Fitting a nanobody to a site on an MmcQ-like protein

This site on an MmcQ-like protein from Bacteroidota poses a problem of mixed chemistry. Its strands and loops place aromatic and aliphatic side chains among both acids and lysines, so a binder has to cover greasy surface while accommodating charges of either sign.

Target sequence: MDIGFFREYCLSKAGTSEETPFDANTLCFKVGGKIFAIIDIELFESVNLKCEPEYAVELREQYSAIVPGFHMNKKHWNTVTFNKGLSDRFVLELVDHSYNLVFQSLPKKVKGTISLS

Starting nanobody: QVQLVESGGGSAQPGGSLRLSCAVSGSGFSIMVLGWFRQAPGKQRELVARITTFRGTINYADSVKGRFTISRDNGWNTVYLQSNSLKPEDSAVYYCNVKVLDIDDGTALEYWGQGTQVTVSS

The predicted pose of the binder on its target:
């Protein structure tokens, strides 16, 4: 996974922005002001993604590259390791899953605004 | 909701040491950054030290490098600042600071403690 490609993929999604709210190396991608993906810019070894809790458990059981969110809420967040047996396509599908979960949690008015852009 | 309680402030002589503690309590969040700031009278609040949860990356202000050490417990419920070789210039109100991720809505939030006074006699 290339960091430039990953960043562009996240930012191509409707209503998405990026910021470093925690420190200069922790890049967060947001939709409607809420975070859906977190990476370390310097290391770029993994991404933290929000996941439906039952699906998160299934993914962790199936893939060694997917573990409970590192130093995060383990029920709702996974750490997905790049280049550890997952295709880049599958990792991007997990990004889409996280984006959609966060998007669906937004107020109806905000979702409507993002959908029209 | 997050609550922060600082302790360990007080008076010290030059060359002395103090250990500051900050207990972090509450639910519904993931701790992302733990840190210490300080503010002397008539000055802006400045970063002293911080530690991240991802890699345990630690940053210190240049003025305290080699003298102060930030650490935390294994549960990330308490952050410490071991302040050695204290100077009169270290006198300030020290504030615990945390940045968290709200686990339900994905919002980044920042919280501050009430502050604890550190006074180093001249």
């Amino acid at each position: 996974m290339d960091i430039g490609f990953f960043r562009e993929y996240c930012l191509s999604k409707a209503g998405t922005s990026e910021e470093t709210p925690f420190d200069a190396n922790t890049l967060c991608f947001k939709v409607g002001g809420k975070i859906f993906a977190i990476i370390d810019i310097e290391l770029f070894e993994s991404v933290n993604l929000k996941c439906e809790p039952e699906y998160a458990v299934e993914l962790r059981e199936q893939y060694s590259a997917i573990v409970p969110g590192f130093h995060m809420n383990k029920k709702h967040w996974n750490t997905v390791t790049f280049n550890k047996g997952l295709s880049d396509r599958f990792v991007l599908e997990l990004v889409d899953h996280s984006y959609n979960l966060v998007f669906q949690s937004l107020p109806k008015k905000v979702k409507g605004t993002i959908s029209l852009s | 909701q997050v609550q922060l309680v600082e302790s360990g402030g007080g008076s010290a002589q030059p060359g002395g040491s103090l250990r500051l503690s900050c207990a972090v309590s509450g639910s519904g969040f993931s701790i992302m950054v733990l840190g210490w700031f300080r503010q002397a009278p008539g000055k802006q609040r400045e970063l002293v030290a911080r530690i991240t949860t991802f890699r345990g990356t630690i940053n210190y202000a240049d003025s305290v490098k080699g003298r102060f050490t930030i650490s935390r417990d294994n549960g990330w419920n308490t952050v410490y600042l071991q302040s050695n070789s204290l100077k009169p210039e270290d006198s300030a109100v020290y504030y615990c600071n945390v940045k968290v991720l709200d686990i339900d809505d994905g919002t980044a939030l920042e919280y501050w403690g009430q502050g604890t006074q550190v006074t180093v006699s001249s």

Both chains are numbered sequentially, without an antibody numbering scheme. All structures and binding outcomes here are computed predictions, and none is measured. Each mutant is built on and compared with the template, the best design up to that point.

The first mutant swaps S to I at position 30, T to K at 53, R to Y at 55 and L to P at 101. Computationally, it binds less well, and the template stays. It yields no reliable pose, so only the old contacts are known. Binder S30 hydrogen bonds to the backbone of target N73, T53 meets target H71, R55 pairs with target D40 and E42, and L101 lies against target I35, M72 and W77. Any of these could have been lost.

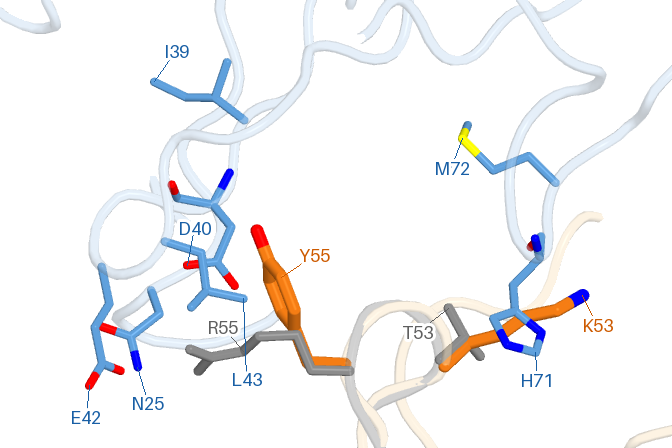
R to Y at 55 and T to K at 53, overlaid on the earlier pose near target D40, E42, L43 and H71, with old side chains gray, new ones orange and target residues blue. Dashes in these pictures mark polar contacts in a single prediction; the text goes by what most predictions agree on, which may be fewer bonds.

With F to L at position 54 in CDR2, the predicted interaction is favoured, and this becomes the template. The phenylalanine rests against target I38 and N48, whereas leucine only grazes those two, T26 and F70. Binder D105 also loses its packing with target K34. Fewer close contacts do not explain a gain, though the ring may have been an awkward fit.

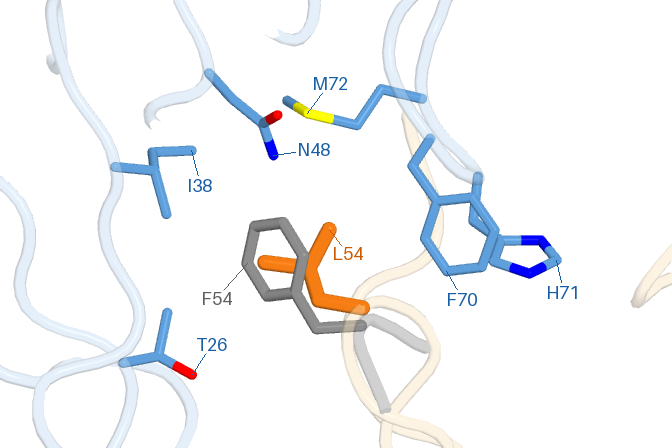
F to L at 54, with target T26, I38, N48 and F70.

Introducing M to I at position 32 and L to Y at 54 sharply lowers predicted affinity, and neither is kept. The model finds no convincing pose. Binder M32 lies against target F22, which a shorter, branched isoleucine may reach poorly, while tyrosine returns a ring to 54. Either could be responsible.

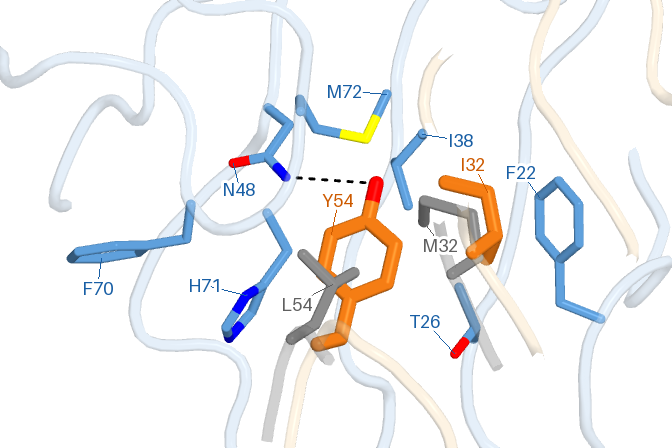
M to I at 32 and L to Y at 54, with target F22, I38, N48 and F70.

The swap of G to D at position 106 in CDR3 greatly boosts predicted affinity and joins the template. Glycine offers only a backbone hydrogen bond to the backbone of target I35. Aspartate keeps that bond and adds packing and a salt bridge with target K50. The likely benefit is a charge pair gained at a position the backbone already holds in place.

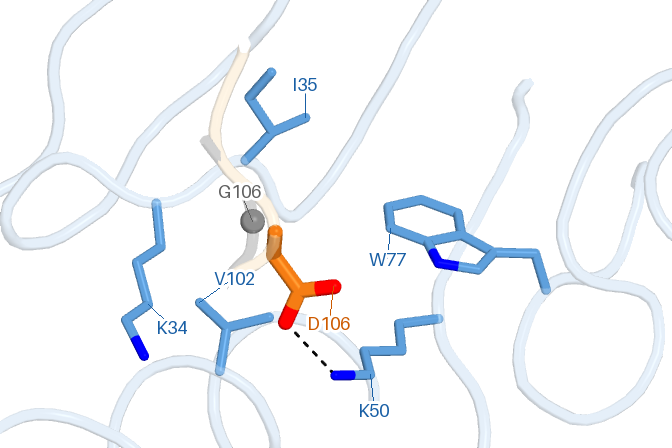
G to D at 106, with target K34, I35, K50 and W77.

When D to R is applied at position 106, binding is expected to weaken severely, so aspartate stays. No dependable pose emerges. Arginine removes the acidic partner of target K50 and would bring a long, positive side chain toward it, making repulsion and crowding plausible causes.

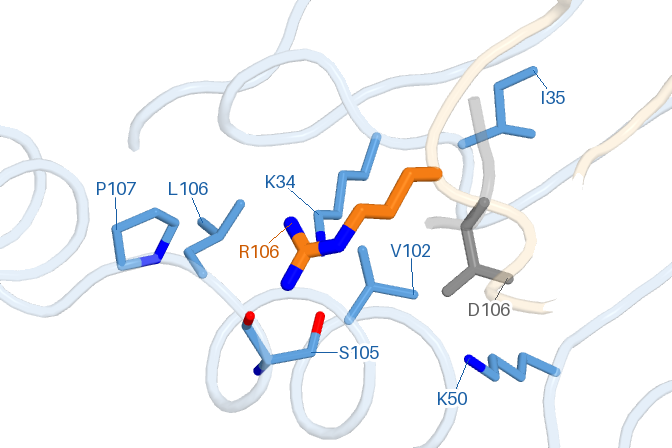
D to R at 106, overlaid on the earlier pose near target K34, I35 and K50.

Following L to R at position 54 and D to N at 105, the binder is predicted to bind more strongly, and both carry forward. Where leucine made glancing contact, arginine lies along target I38 and hydrogen bonds to N48, a sensible use of its aliphatic stem and polar tip. Asparagine gives up the salt bridge that D105 makes with target K34 in the template. That bridge appears dispensable, but the two swaps cannot be credited separately.

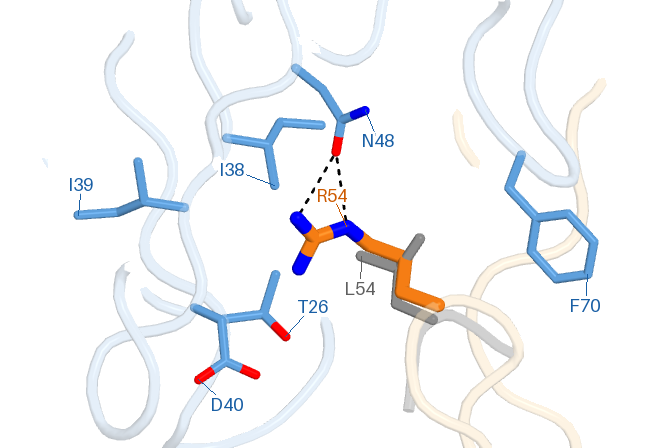
L to R at 54, with target I38, I39, D40 and N48.

Computationally, the binder carrying V to F at position 100 binds comparably to the template, which is retained. Both side chains merely brush target F22, so the larger ring finds no additional surface to cover.

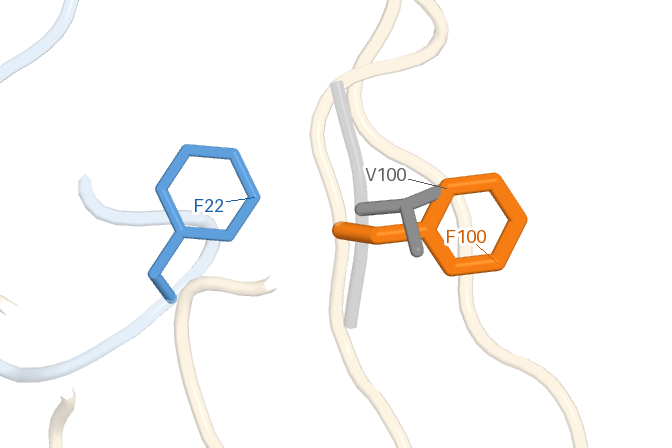
V to F at 100, with target F22.

With L to Y at position 101, the modelled interaction is disfavoured, and leucine stays. Tyrosine keeps leucine's contacts with target I35 and W77, reaches M72 and hydrogen bonds to W77. Elsewhere, binder T53 gains a backbone bond to target H71 and D106 meets K34, but binder S30 loses target M72 and N73, and R54 loses its bond to N48. The bulkier ring probably shifts the binder at a net cost.

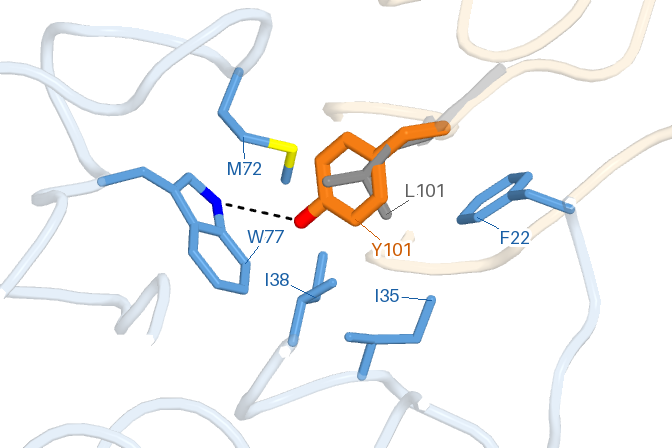
L to Y at 101, with target I35, M72 and W77.

Introducing V to W at position 33, T to K at 52, K to Y at 99 and D to W at 104 greatly decreases predicted affinity, and all are dropped. There is no trustworthy pose. In the template, binder V33 and K99 both sit against target F22, while T52 and D104 skim target D23 and K34, respectively. Two new rings could overcrowd F22, though no swap is isolated.

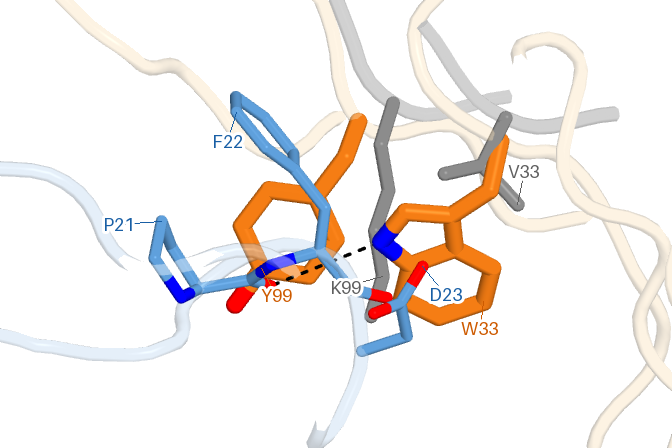
K to Y at 99 and V to W at 33, with target P21, F22 and D23.

Swapping V to A at position 33, T to N at 52, I to V at 58 and K to R at 99 raises predicted affinity, and all four enter the template. Alanine still contacts target F22. Arginine keeps lysine's contact with that residue and adds a hydrogen bond to its backbone. Asparagine turns a faint contact with target D23 into packing and a hydrogen bond, while position 58 has no consistent contact either way. Binder R54 also gains bonds to target S46. Better polar pairing is a plausible explanation, with the credit shared.

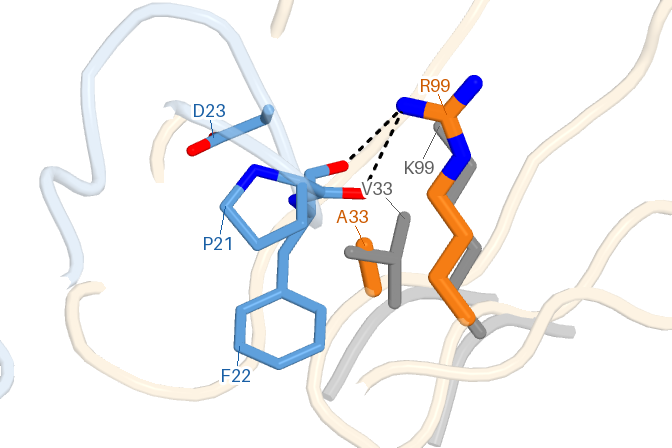
K to R at 99 and V to A at 33, with target P21, F22 and D23.

When S to R at position 30 and R to H at 50 are applied, predicted binding weakens, and the template stands. R30 reaches target H71 and bonds to the backbone of M72 in place of N73. H50 loses arginine's contact with target D23 and only grazes F22. Binder R55 gains a bond to the target L43 backbone, but R54 loses one to the S46 backbone, and L101 leaves target I35 and W77. That lost hydrophobic contact may outweigh the additions.

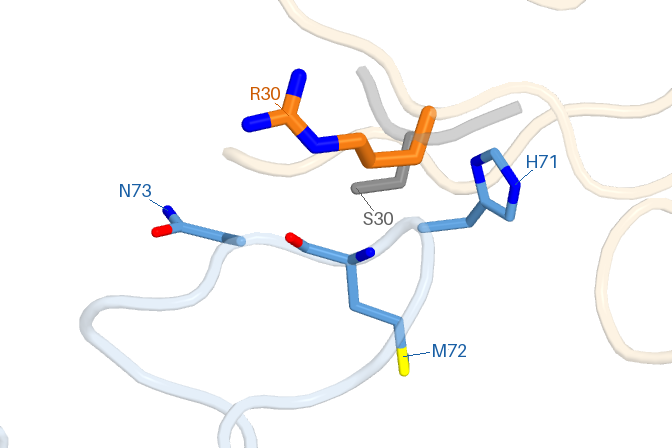
S to R at 30, with target H71, M72 and N73.

Following I to V at position 103, the binder is expected to bind about as strongly as before, and the template is unchanged. Both residues lean on target N73, so isoleucine's extra carbon seems to add little.

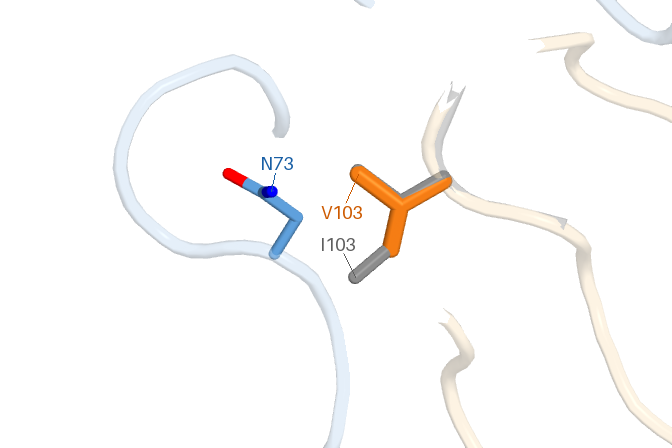
I to V at 103, with target N73.

Computationally, the binder carrying R to L at both 54 and 55 is comparable to the template, which keeps its arginines. Position 54 trades contact with target I39 and hydrogen bonds to I38, S46 and N48 for contact with D40. Position 55 still touches target D40 and L43 but loses a salt bridge with E45. The contacts do not explain so little change; perhaps these polar bonds only just repay the cost of shedding water.

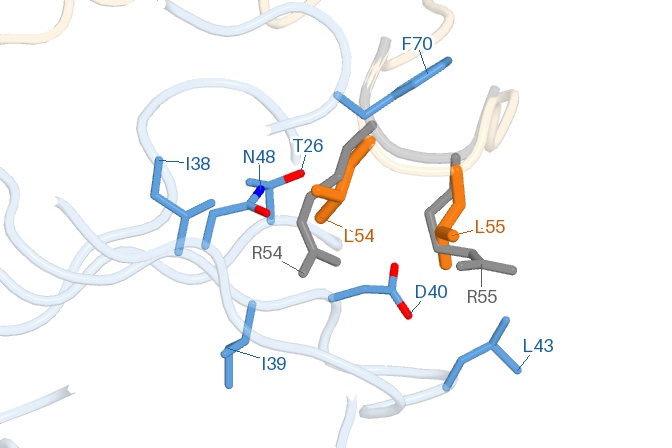
R to L at 54 and 55, with target I38, D40, L43 and N48.

With A to Y at position 33, I to S at 103, N to S at 105 and T to K at 107, the predicted interaction is strongly disfavoured, and none is kept. Despite its size, Y33 only skims target F22 and D23. S103 loosens from target N73, position 105 stays marginal at K34, and K107 settles against target G33. Binder N52 gains a bond to target T26 and D106 touches K34, while R54 loses I39 and S46. Poorer seating at F22 and N73 may contribute.

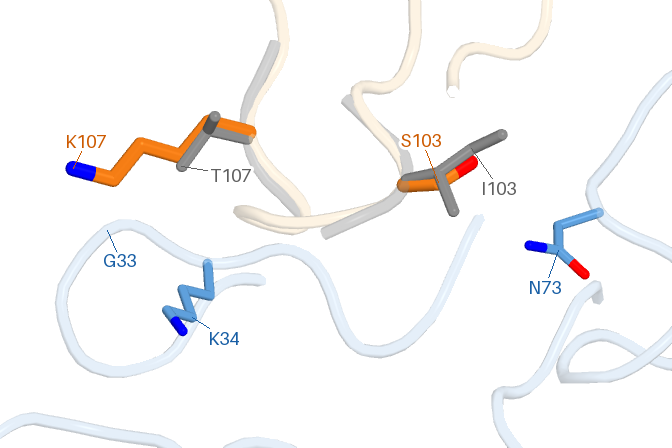
T to K at 107 and I to S at 103, with target G33, K34 and N73.

Introducing N to Q at position 105 leaves predicted affinity essentially unchanged, so asparagine stays. The longer amide, like the shorter one, hardly reaches target K34.

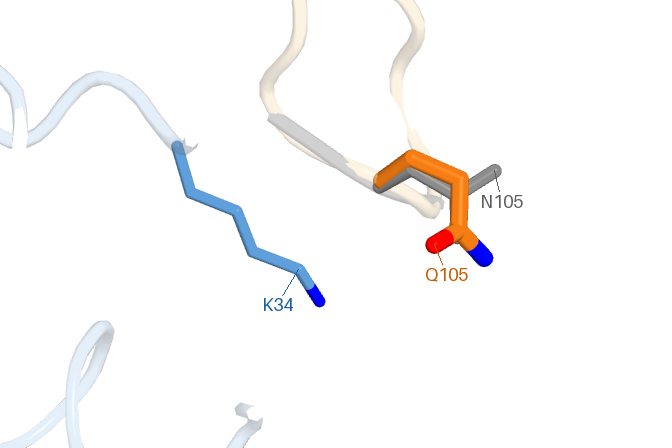
N to Q at 105, with target K34.

Swapping N to R at position 52, L to P at 101, N to D at 105 and D to E at 106 severely compromises predicted affinity, and the template holds. No credible pose results. The swaps put at risk the bond to target D23, the packing with I35 and W77, and the geometry of the K50 salt bridge. Proline could also distort CDR3, so this mutant cannot tell us whether glutamate alone would serve.

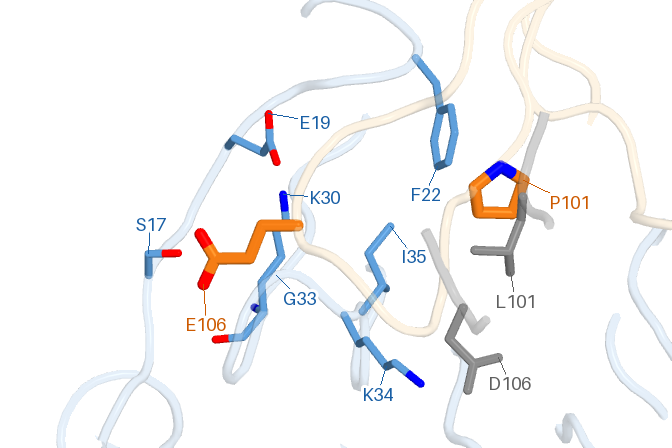
D to E at 106 and L to P at 101, overlaid on the earlier pose near target F22, K34 and I35.

When I to V at position 103 and D to Y at 106 are applied, binding is expected to weaken greatly, and neither is adopted. Valine still meets target N73 and was neutral alone, which points to tyrosine. It keeps the backbone bond to target I35, lies against K34, K50 and W77, and hydrogen bonds to K50, but cannot form the salt bridge. Extra contact apparently does not replace the charge.

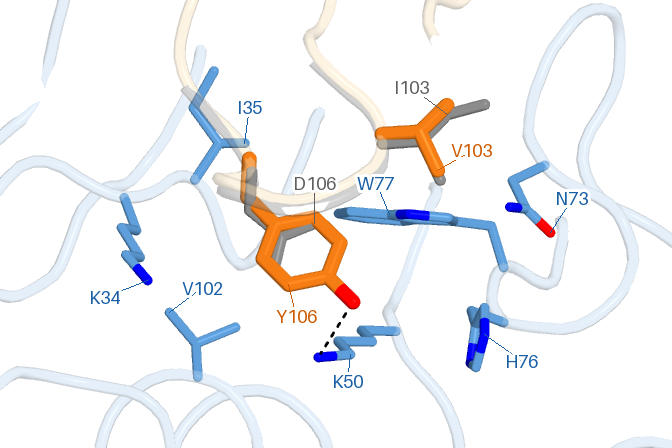
D to Y at 106 and I to V at 103, with target K34, I35, K50, N73 and W77.

The best design overall carries V to A at 33, T to N at 52, F to R at 54, I to V at 58, K to R at 99, D to N at 105 and G to D at 106. Its interface is modelled with confidence, and it is predicted to bind far better than the start.

Best design: QVQLVESGGGSAQPGGSLRLSCAVSGSGFSIMALGWFRQAPGKQRELVARINTRRGTVNYADSVKGRFTISRDNGWNTVYLQSNSLKPEDSAVYYCNVRVLDIDNDTALEYWGQGTQVTVSS

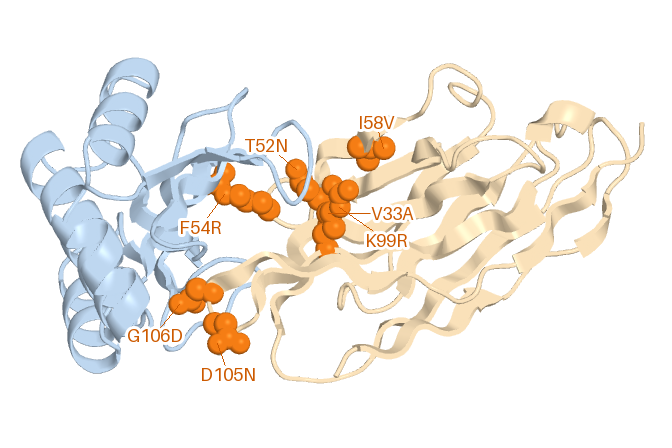
The final complex, with the target pale blue, the binder pale orange and side chains that differ from the start as orange spheres.

The predictions most clearly favor aspartate at binder position 106, paired with target K50 while its backbone bonds to I35. They also favor leucine over tyrosine at 101, against target I35 and W77. Around target F22 and D23, the preferred combination is a small residue at 33, asparagine at 52 and arginine at 99, supported by M32, R50 and A108. Binder S30, T53, W76 and an aliphatic residue at 103 cover target H71 to N73. Arginines at 54 and 55 reach the surface around target I38 to N48, although a pair of leucines does about as well, and the swaps at 100 and 105 alone change little. Avoid arginine or tyrosine at 106. Be wary too of rings at 33 and 54 and proline at 101, remembering that the evidence against those comes largely from combined swaps.